Student: What surface does this nanobody cover on its target, an antibiotic biosynthesis monooxygenase family protein from Mycobacterium kansasii?

The target sequence is: MATLHIEHQISDIDTWLQAFSTFAPARKQAGVSETHVWQPDDDPHYVVIHLRFPTASAVSDFRTFLREHVWSTPEASPALVGTPTALVLNEVGHDSTT

The starting binder is: QVQLVESGGGSVQAGGSLRLSCAASGNIANLLSVGWFRQGPGKEREGVASINRLRDRIYYTDSVKGRFTISQDNAKNTIYLQMNSLKPEDTAMYFCAGGFSFKDETLEESDFDYWGRGTQVTVSS

The predicted pose of the binder on its target:
Amino acid sequence: MATLHIEHQISDIDTWLQAFSTFAPARKQAGVSETHVWQPDDDPHYVVIHLRFPTASAVSDFRTFLREHVWSTPEASPALVGTPTALVLNEVGHDSTT
Amino acid sequence: QVQLVESGGGSVQAGGSLRLSCAASGNIANLLSVGWFRQGPGKEREGVASINRLRDRIYYTDSVKGRFTISQDNAKNTIYLQMNSLKPEDTAMYFCAGGFSFKDETLEESDFDYWGRGTQVTVSS
Repeated sequence: MATLHIEHQISDIDTWLQAFSTFAPARKQAGVSETHVWQPDDDPHYVVIHLRFPTASAVSDFRTFLREHVWSTPEASPALVGTPTALVLNEVGHDSTT
Repeated sequence: QVQLVESGGGSVQAGGSLRLSCAASGNIANLLSVGWFRQGPGKEREGVASINRLRDRIYYTDSVKGRFTISQDNAKNTIYLQMNSLKPEDTAMYFCAGGFSFKDETLEESDFDYWGRGTQVTVSS
């Protein structure tokens, strides 16, 4: 299991959510099992996304797809501002606190 | 969202040619795969030809190799299937498809996420 962490500025959350939804089939095809999207509570023009994948190679392929086919295309990323941060995350610890 | 609309179907005698077109309402340059499927009378739908943009490869089912050519024009947002040397067994409803498969070879229905309604091709003896 591996996680892709994405964050970047946006011009408008409603426009961003519509564009994000059009790529739900791509996330399904890549094997994404969990999708989480957040905003900082004091910044409505910023998004943080976590996508969980079955393998590191699936993360790498999907990040390449985003960079080469989505973020490079203004029509596919109409709310994107600036350059996204895209980190492949591996768990190095966890705490099961109840 | 991507909507796909096929055209160019019709009736033709064996040995003839047809060119199918698939107009997309969304930007097809974002799709990782585009292709053509067909369904003959009483048969399951089968892959005919596809372009895999992730791997920069073109695939054909064996029965059409050398006779059919898939191509695309991103400026016109259109996918084509040139069908030459047509045979009666090519008679089918032909469907345009697009998707986001990350697999190397993309000729299976599960590799595609968007489907047109189809155009009929009938090849008579």

Tutor: It covers a mostly helical patch, where the target's nonpolar F23, P25, F62 and F65 lie alongside polar Q29, D61 and H69. Every structure and outcome here comes from computation, with nothing measured in an assay. Numbering runs sequentially along each chain, without an antibody scheme.

Student: The first step is N27S/S101Y. The binder's N27 in CDR1 grazes target E75, and S101 in CDR3 grazes target Q29. What happens?

Tutor: Predicted affinity falls sharply. No reliable pose emerges. Tyrosine may be too bulky at 101, but either replacement could be responsible.

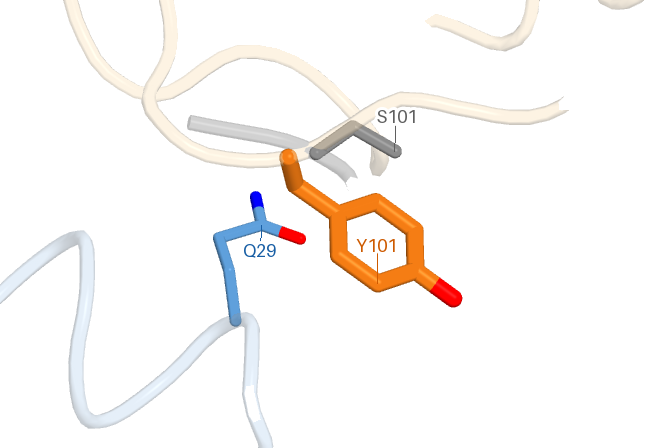
S101Y is overlaid on the earlier pose near Q29, with the old side chain gray, the new one orange and target residues blue. Throughout, dashed lines are the polar contacts of just the one model drawn; the description keeps to bonds found in a majority of the models.

Student: What about R55L/D111E? R55 in CDR2 brushes target D61, and D111 in CDR3 brushes target Q29.

Tutor: That scores far below the start, with no dependable placement. Removing a positive charge near the acidic D61 may contribute.

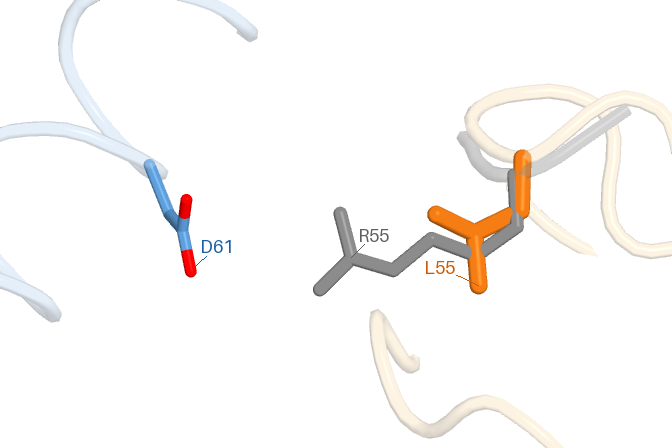
R55L is superimposed on the earlier pose beside target D61.

Student: And F112L/Y114I in CDR3? F112 lightly touches target Q29, and Y114 skims target T22 and P25.

Tutor: It is expected to hurt. The binder sits differently, and neither new residue keeps a steady contact. Perhaps the rings help shape the loop.

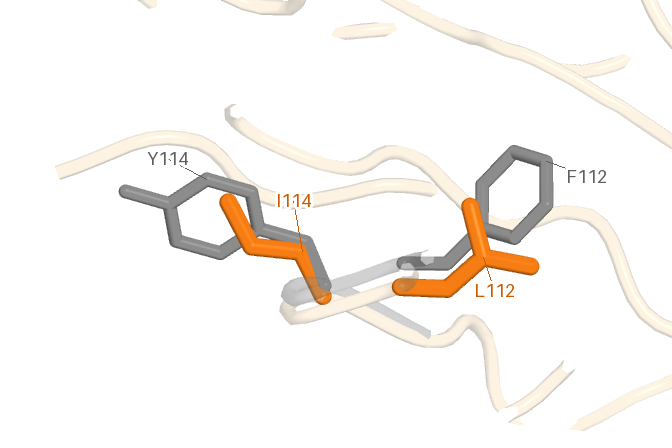
F112L/Y114I is shown with the old binder laid onto the new pose and no target residue close enough to draw.

Student: F100Y/D113E also changes CDR3. F100 lies against target F23, P25, A26, Q29 and F65, while D113 meets P25 and hydrogen-bonds to Q29.

Tutor: This is predicted to boost binding and becomes the best design so far. Both residues keep those contacts, and binder L54 now rests against target D61 and T64. Tyrosine preserves the ring and glutamate offers the same charge with longer reach, so either might refine the fit.

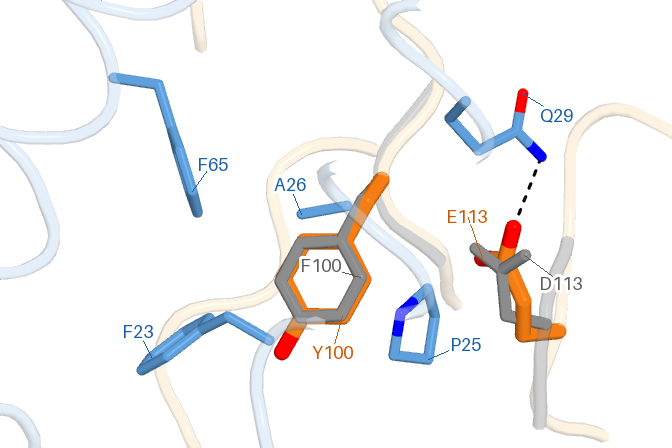
F100Y/D113E appears with target F23, P25, A26, Q29 and F65.

Student: Building on that, what does S101E/S110D do? S101 grazes target Q29, and S110 in CDR3 has a backbone hydrogen bond to it.

Tutor: It is computed to be strongly unfavorable, and the pose becomes uncertain. More negative charge in an already acidic loop might distort it.

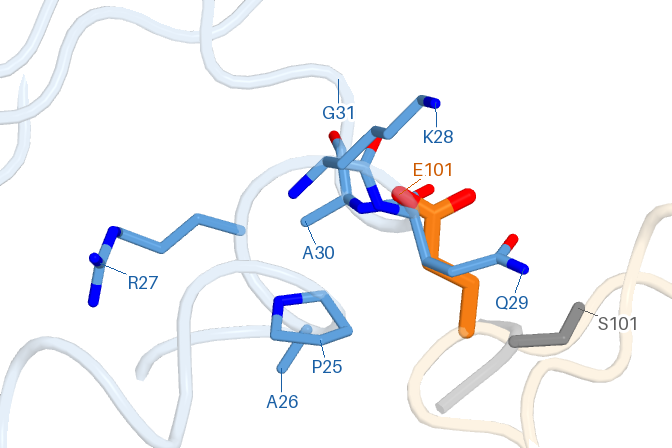
S101E is overlaid on the earlier pose beside target residues P25 through G31.

Student: How about L32S/F102D? L32 in CDR1 contacts target F65 and H69, and F102 in CDR3 nestles among target Q29, A30, D61, F62 and F65.

Tutor: Predicted affinity drops steeply, with no convincing pose. Small polar residues probably cannot cover the target's phenylalanines, and burying aspartate would be costly.

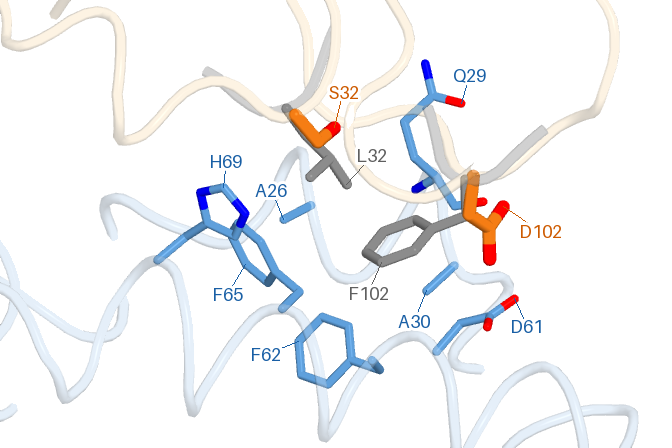
L32S/F102D is placed on the earlier pose with target Q29, D61, F62, F65 and H69.

Student: Next is D111G/E113Q. D111 brushes target Q29, while E113 lies against target P25 and hydrogen-bonds to Q29.

Tutor: It scores below the best design so far. G111 still brushes Q29, and Q113 rests against it but loses the hydrogen bond and the P25 contact. A carboxylate may be the better partner for that target amide, though glycine could also loosen the loop.

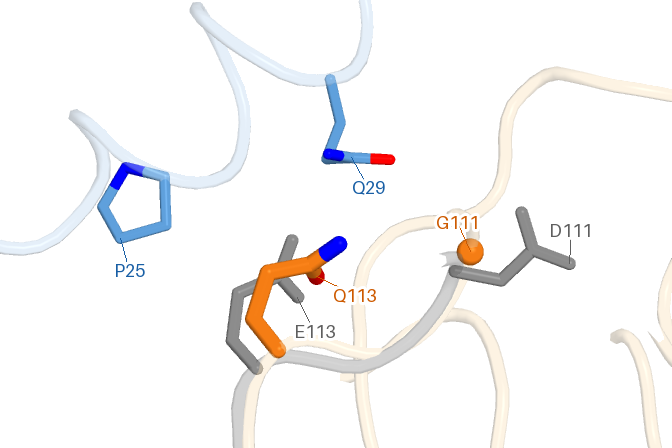
D111G/E113Q is shown beside target P25 and Q29.

Student: What of N30L/L32I in CDR1? N30 skims target F65, H69, T73 and A76, and L32 leans on F65 and H69.

Tutor: Predicted affinity is about level, so neither is kept. L30 settles against target T73 and A76, while I32 retains only F65. A gain and a loss may cancel.

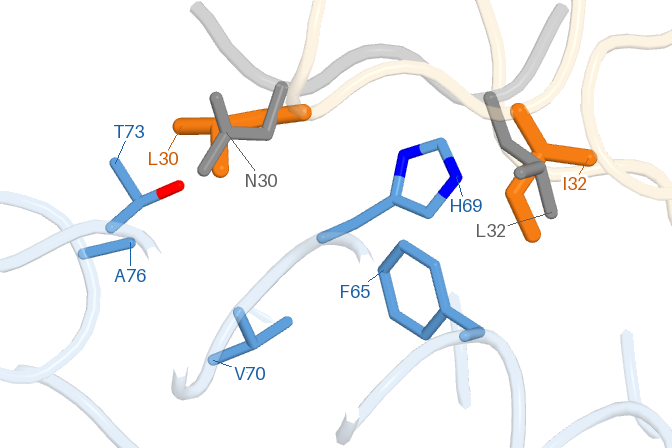
N30L/L32I appears with target F65, H69, V70, T73 and A76.

Student: And F102L/D111S? F102 occupies the site by target F62 and F65, and D111 just reaches target Q29.

Tutor: The pair is expected to hurt badly, leaving no trustworthy pose. Leucine is still hydrophobic, so the site may need a broad, flat ring, although D111S could share the blame.

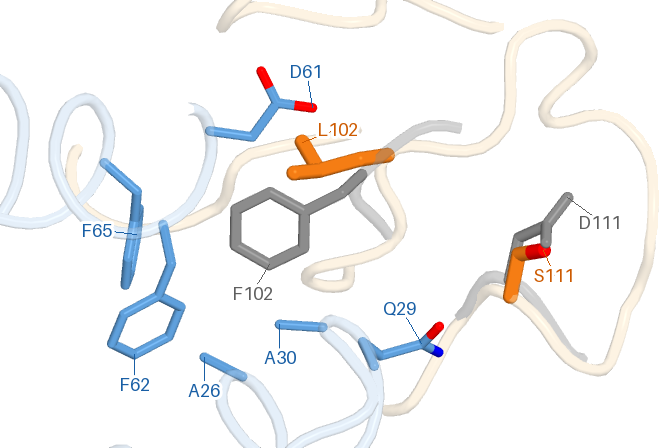
F102L/D111S is overlaid on the earlier pose among target A26, Q29, A30, D61, F62 and F65.

Student: In S101A/F112L, both original residues only graze target Q29. How does it fare?

Tutor: It scores far below the best design so far. The pose changes, with A101 still grazing Q29 and L112 lacking steady contact. Both steps containing F112L shift the binder, hinting that F112 supports CDR3.

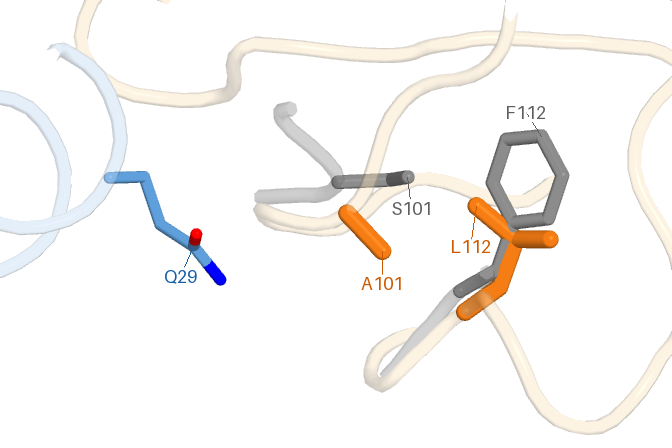
S101A/F112L is shown near target Q29, with the old binder laid onto the new pose.

Student: Consider L54M/Y100H. L54 in CDR2 meets target D61 and T64, and Y100 covers the patch around target F23 and P25.

Tutor: This is predicted to diminish binding greatly, and no clear pose results. Histidine's smaller, more polar ring may cover that patch poorly, but methionine's effect cannot be separated.

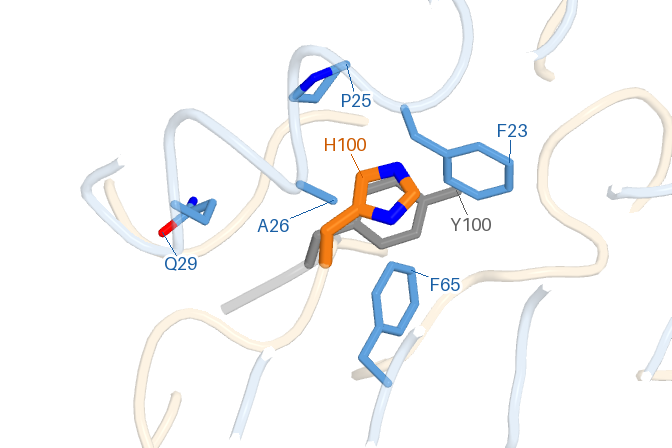
Y100H is set on the earlier pose with target F23, P25, A26, Q29 and F65.

Student: What about L32H/R55L? L32 touches target F65 and H69, and R55 now has a salt bridge with target D61.

Tutor: It is computed to be highly unfavorable. The placement is unreliable, plausibly because a nonpolar contact and a charge pair are disrupted together.

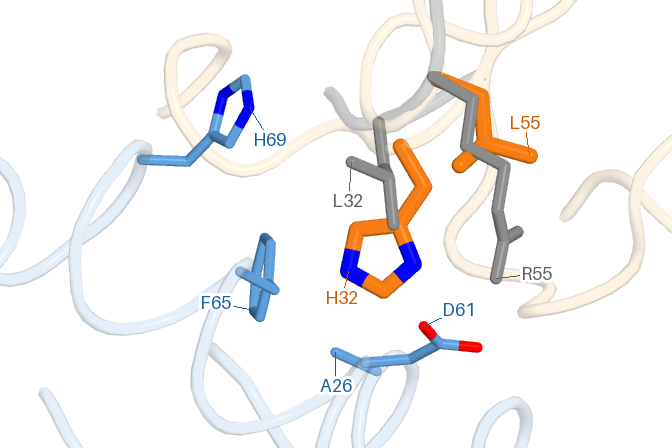
L32H/R55L is overlaid on the earlier pose near target A26, D61, F65 and H69.

Student: And L32N/S101V, again changing the leucine on target F65 and H69 and the serine near target Q29?

Tutor: Predicted affinity falls. N32 keeps both contacts, but V101 has no steady partner. Binder R53 and L54 gain contacts with target H69 and F65 respectively, while E113 loses its hydrogen bond to Q29, which may outweigh those gains.

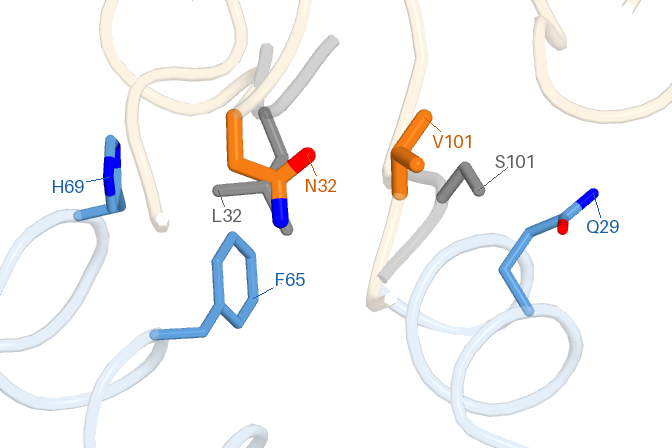
L32N/S101V appears with target Q29, F65 and H69.

Student: Y100F/S101R restores the original ring against target F23 and P25 and puts arginine where serine brushes target Q29. What follows?

Tutor: It is expected to hurt severely, with no credible pose. Phenylalanine fits in the starting design, so the large, charged arginine is the likelier cause.

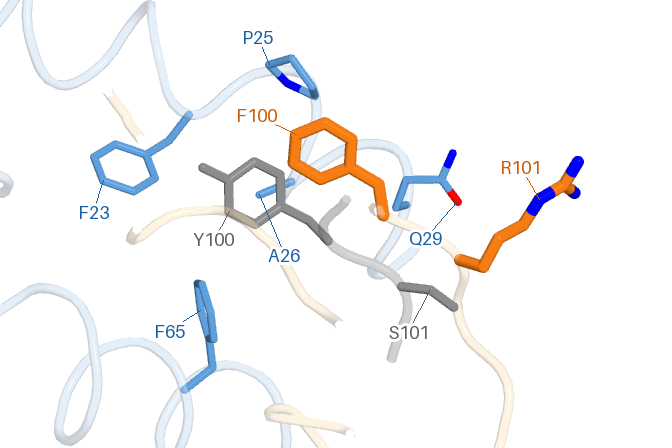
Y100F/S101R is shown with target F23, P25, A26, Q29 and F65.

Student: How does I28H/L32D do? I28 in CDR1 has no consistent target contact, whereas L32 rests on target F65 and H69.

Tutor: It scores far below the best design so far, and its placement is unresolved. Aspartate probably suits F65 poorly, and losing I28 might disturb the loop's own packing.

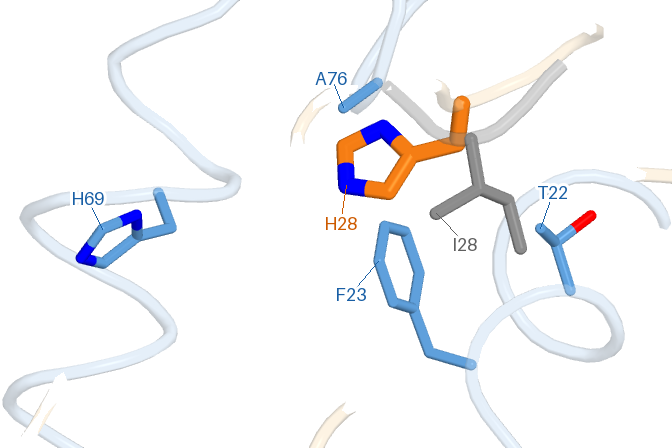
I28H is superimposed on the earlier pose near target T22, F23, H69 and A76.

Student: Then R55K/Y100G? R55 pairs with target D61, and Y100 spans target F23, P25, A26, Q29 and F65.

Tutor: Predicted affinity plunges, with no reliable pose. Lysine keeps the charge while glycine removes the entire ring, so Y100G is the stronger suspect.

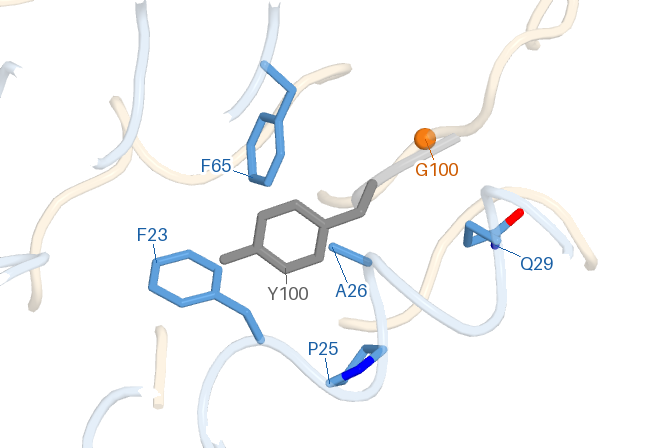
Y100G is placed on the earlier pose with target F23, P25, A26, Q29 and F65.

Student: What about N30G/R53H? N30 skims target F65, H69, T73 and A76, and R53 in CDR2 grazes H69.

Tutor: It is computed to be favorable, and both replacements carry forward. G30 makes only light contacts, but H53 gains a backbone hydrogen bond to target H69. Binder N27 now meets target T22, and binder A29 meets target E75 and A76. Glycine may let CDR1 settle closer, though the new bond could matter as much.

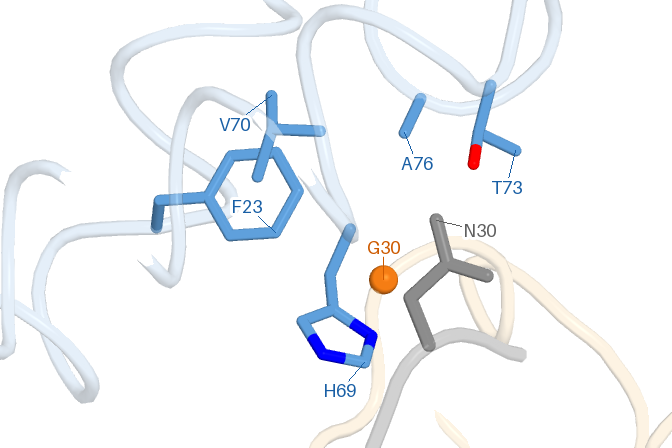
N30G appears with target F23, H69, V70, T73 and A76.

Student: And S33N/L54F? S33 in CDR1 has no steady target partner, while L54 now lies against target D61, T64 and F65.

Tutor: Predicted affinity rises, making this the best design so far. F54 keeps the same partners, and N33 still has none. The larger ring may cover them more fully, but an indirect effect of N33 remains possible.

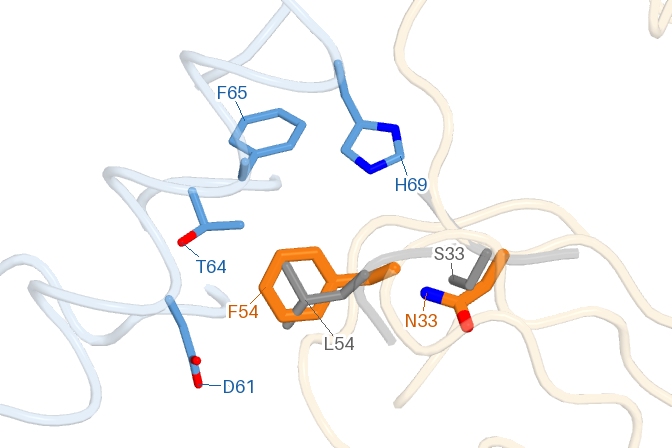
S33N/L54F is shown with target D61, T64, F65 and H69.

Student: What does L32I/S110P do? L32 contacts target F65 and H69, and S110 has its backbone hydrogen bond to target Q29.

Tutor: It scores about the same and is not adopted. All those contacts persist, probably because isoleucine is similarly nonpolar and the bond does not need serine's hydroxyl.

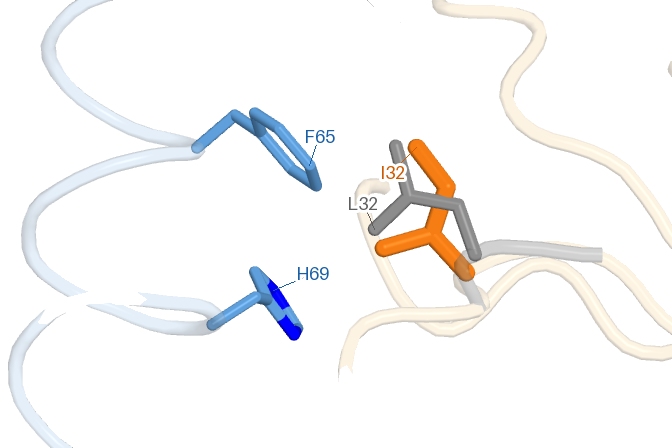
L32I appears beside target F65 and H69.

Student: Which design comes out best overall?

Tutor: The one carrying N30G/S33N/R53H/L54F/F100Y/D113E, which scores far above the start and has a confidently predicted interface.

Its sequence is: QVQLVESGGGSVQAGGSLRLSCAASGNIAGLLNVGWFRQGPGKEREGVASINHFRDRIYYTDSVKGRFTISQDNAKNTIYLQMNSLKPEDTAMYFCAGGYSFKDETLEESDFEYWGRGTQVTVSS

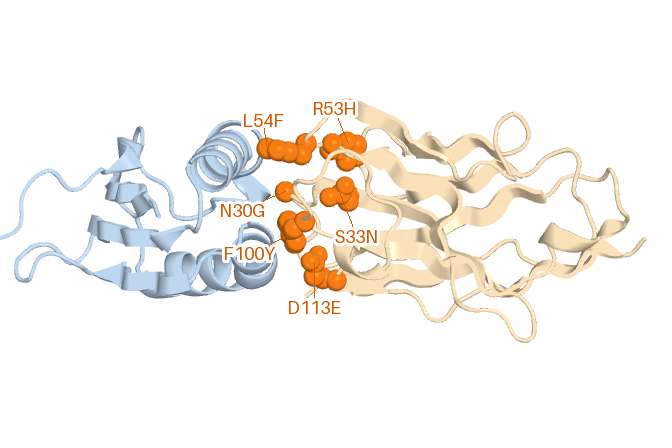
The whole final complex shows the target in pale blue, the binder in pale orange and side chains that differ from the start as orange spheres.

Student: So what does this target want from a binder?

Tutor: The predictions favor aromatic rings over its helices: binder Y100 on target F23, P25, A26 and F65, binder F102 by target F62 and F65, and binder F54 on target D61, T64 and F65. Leucine or isoleucine suits binder position 32, beside target F65 and H69.

Around that core, they favor polar partners: binder R55 for target D61, binder H53 for target H69, and binder E113 plus a backbone hydrogen bond at 110 for target Q29. Glycine at 30 may help CDR1 approach.

They argue against shrinking the binder's rings at 100 and 102, making 32 polar, or removing the charge at 55 or 113. Binder S101 and F112 also seem best retained despite their faint contacts, since every variant changing them scores lower, even with a small alanine at 101. Because the replacements come in pairs, each of these preferences remains an inference.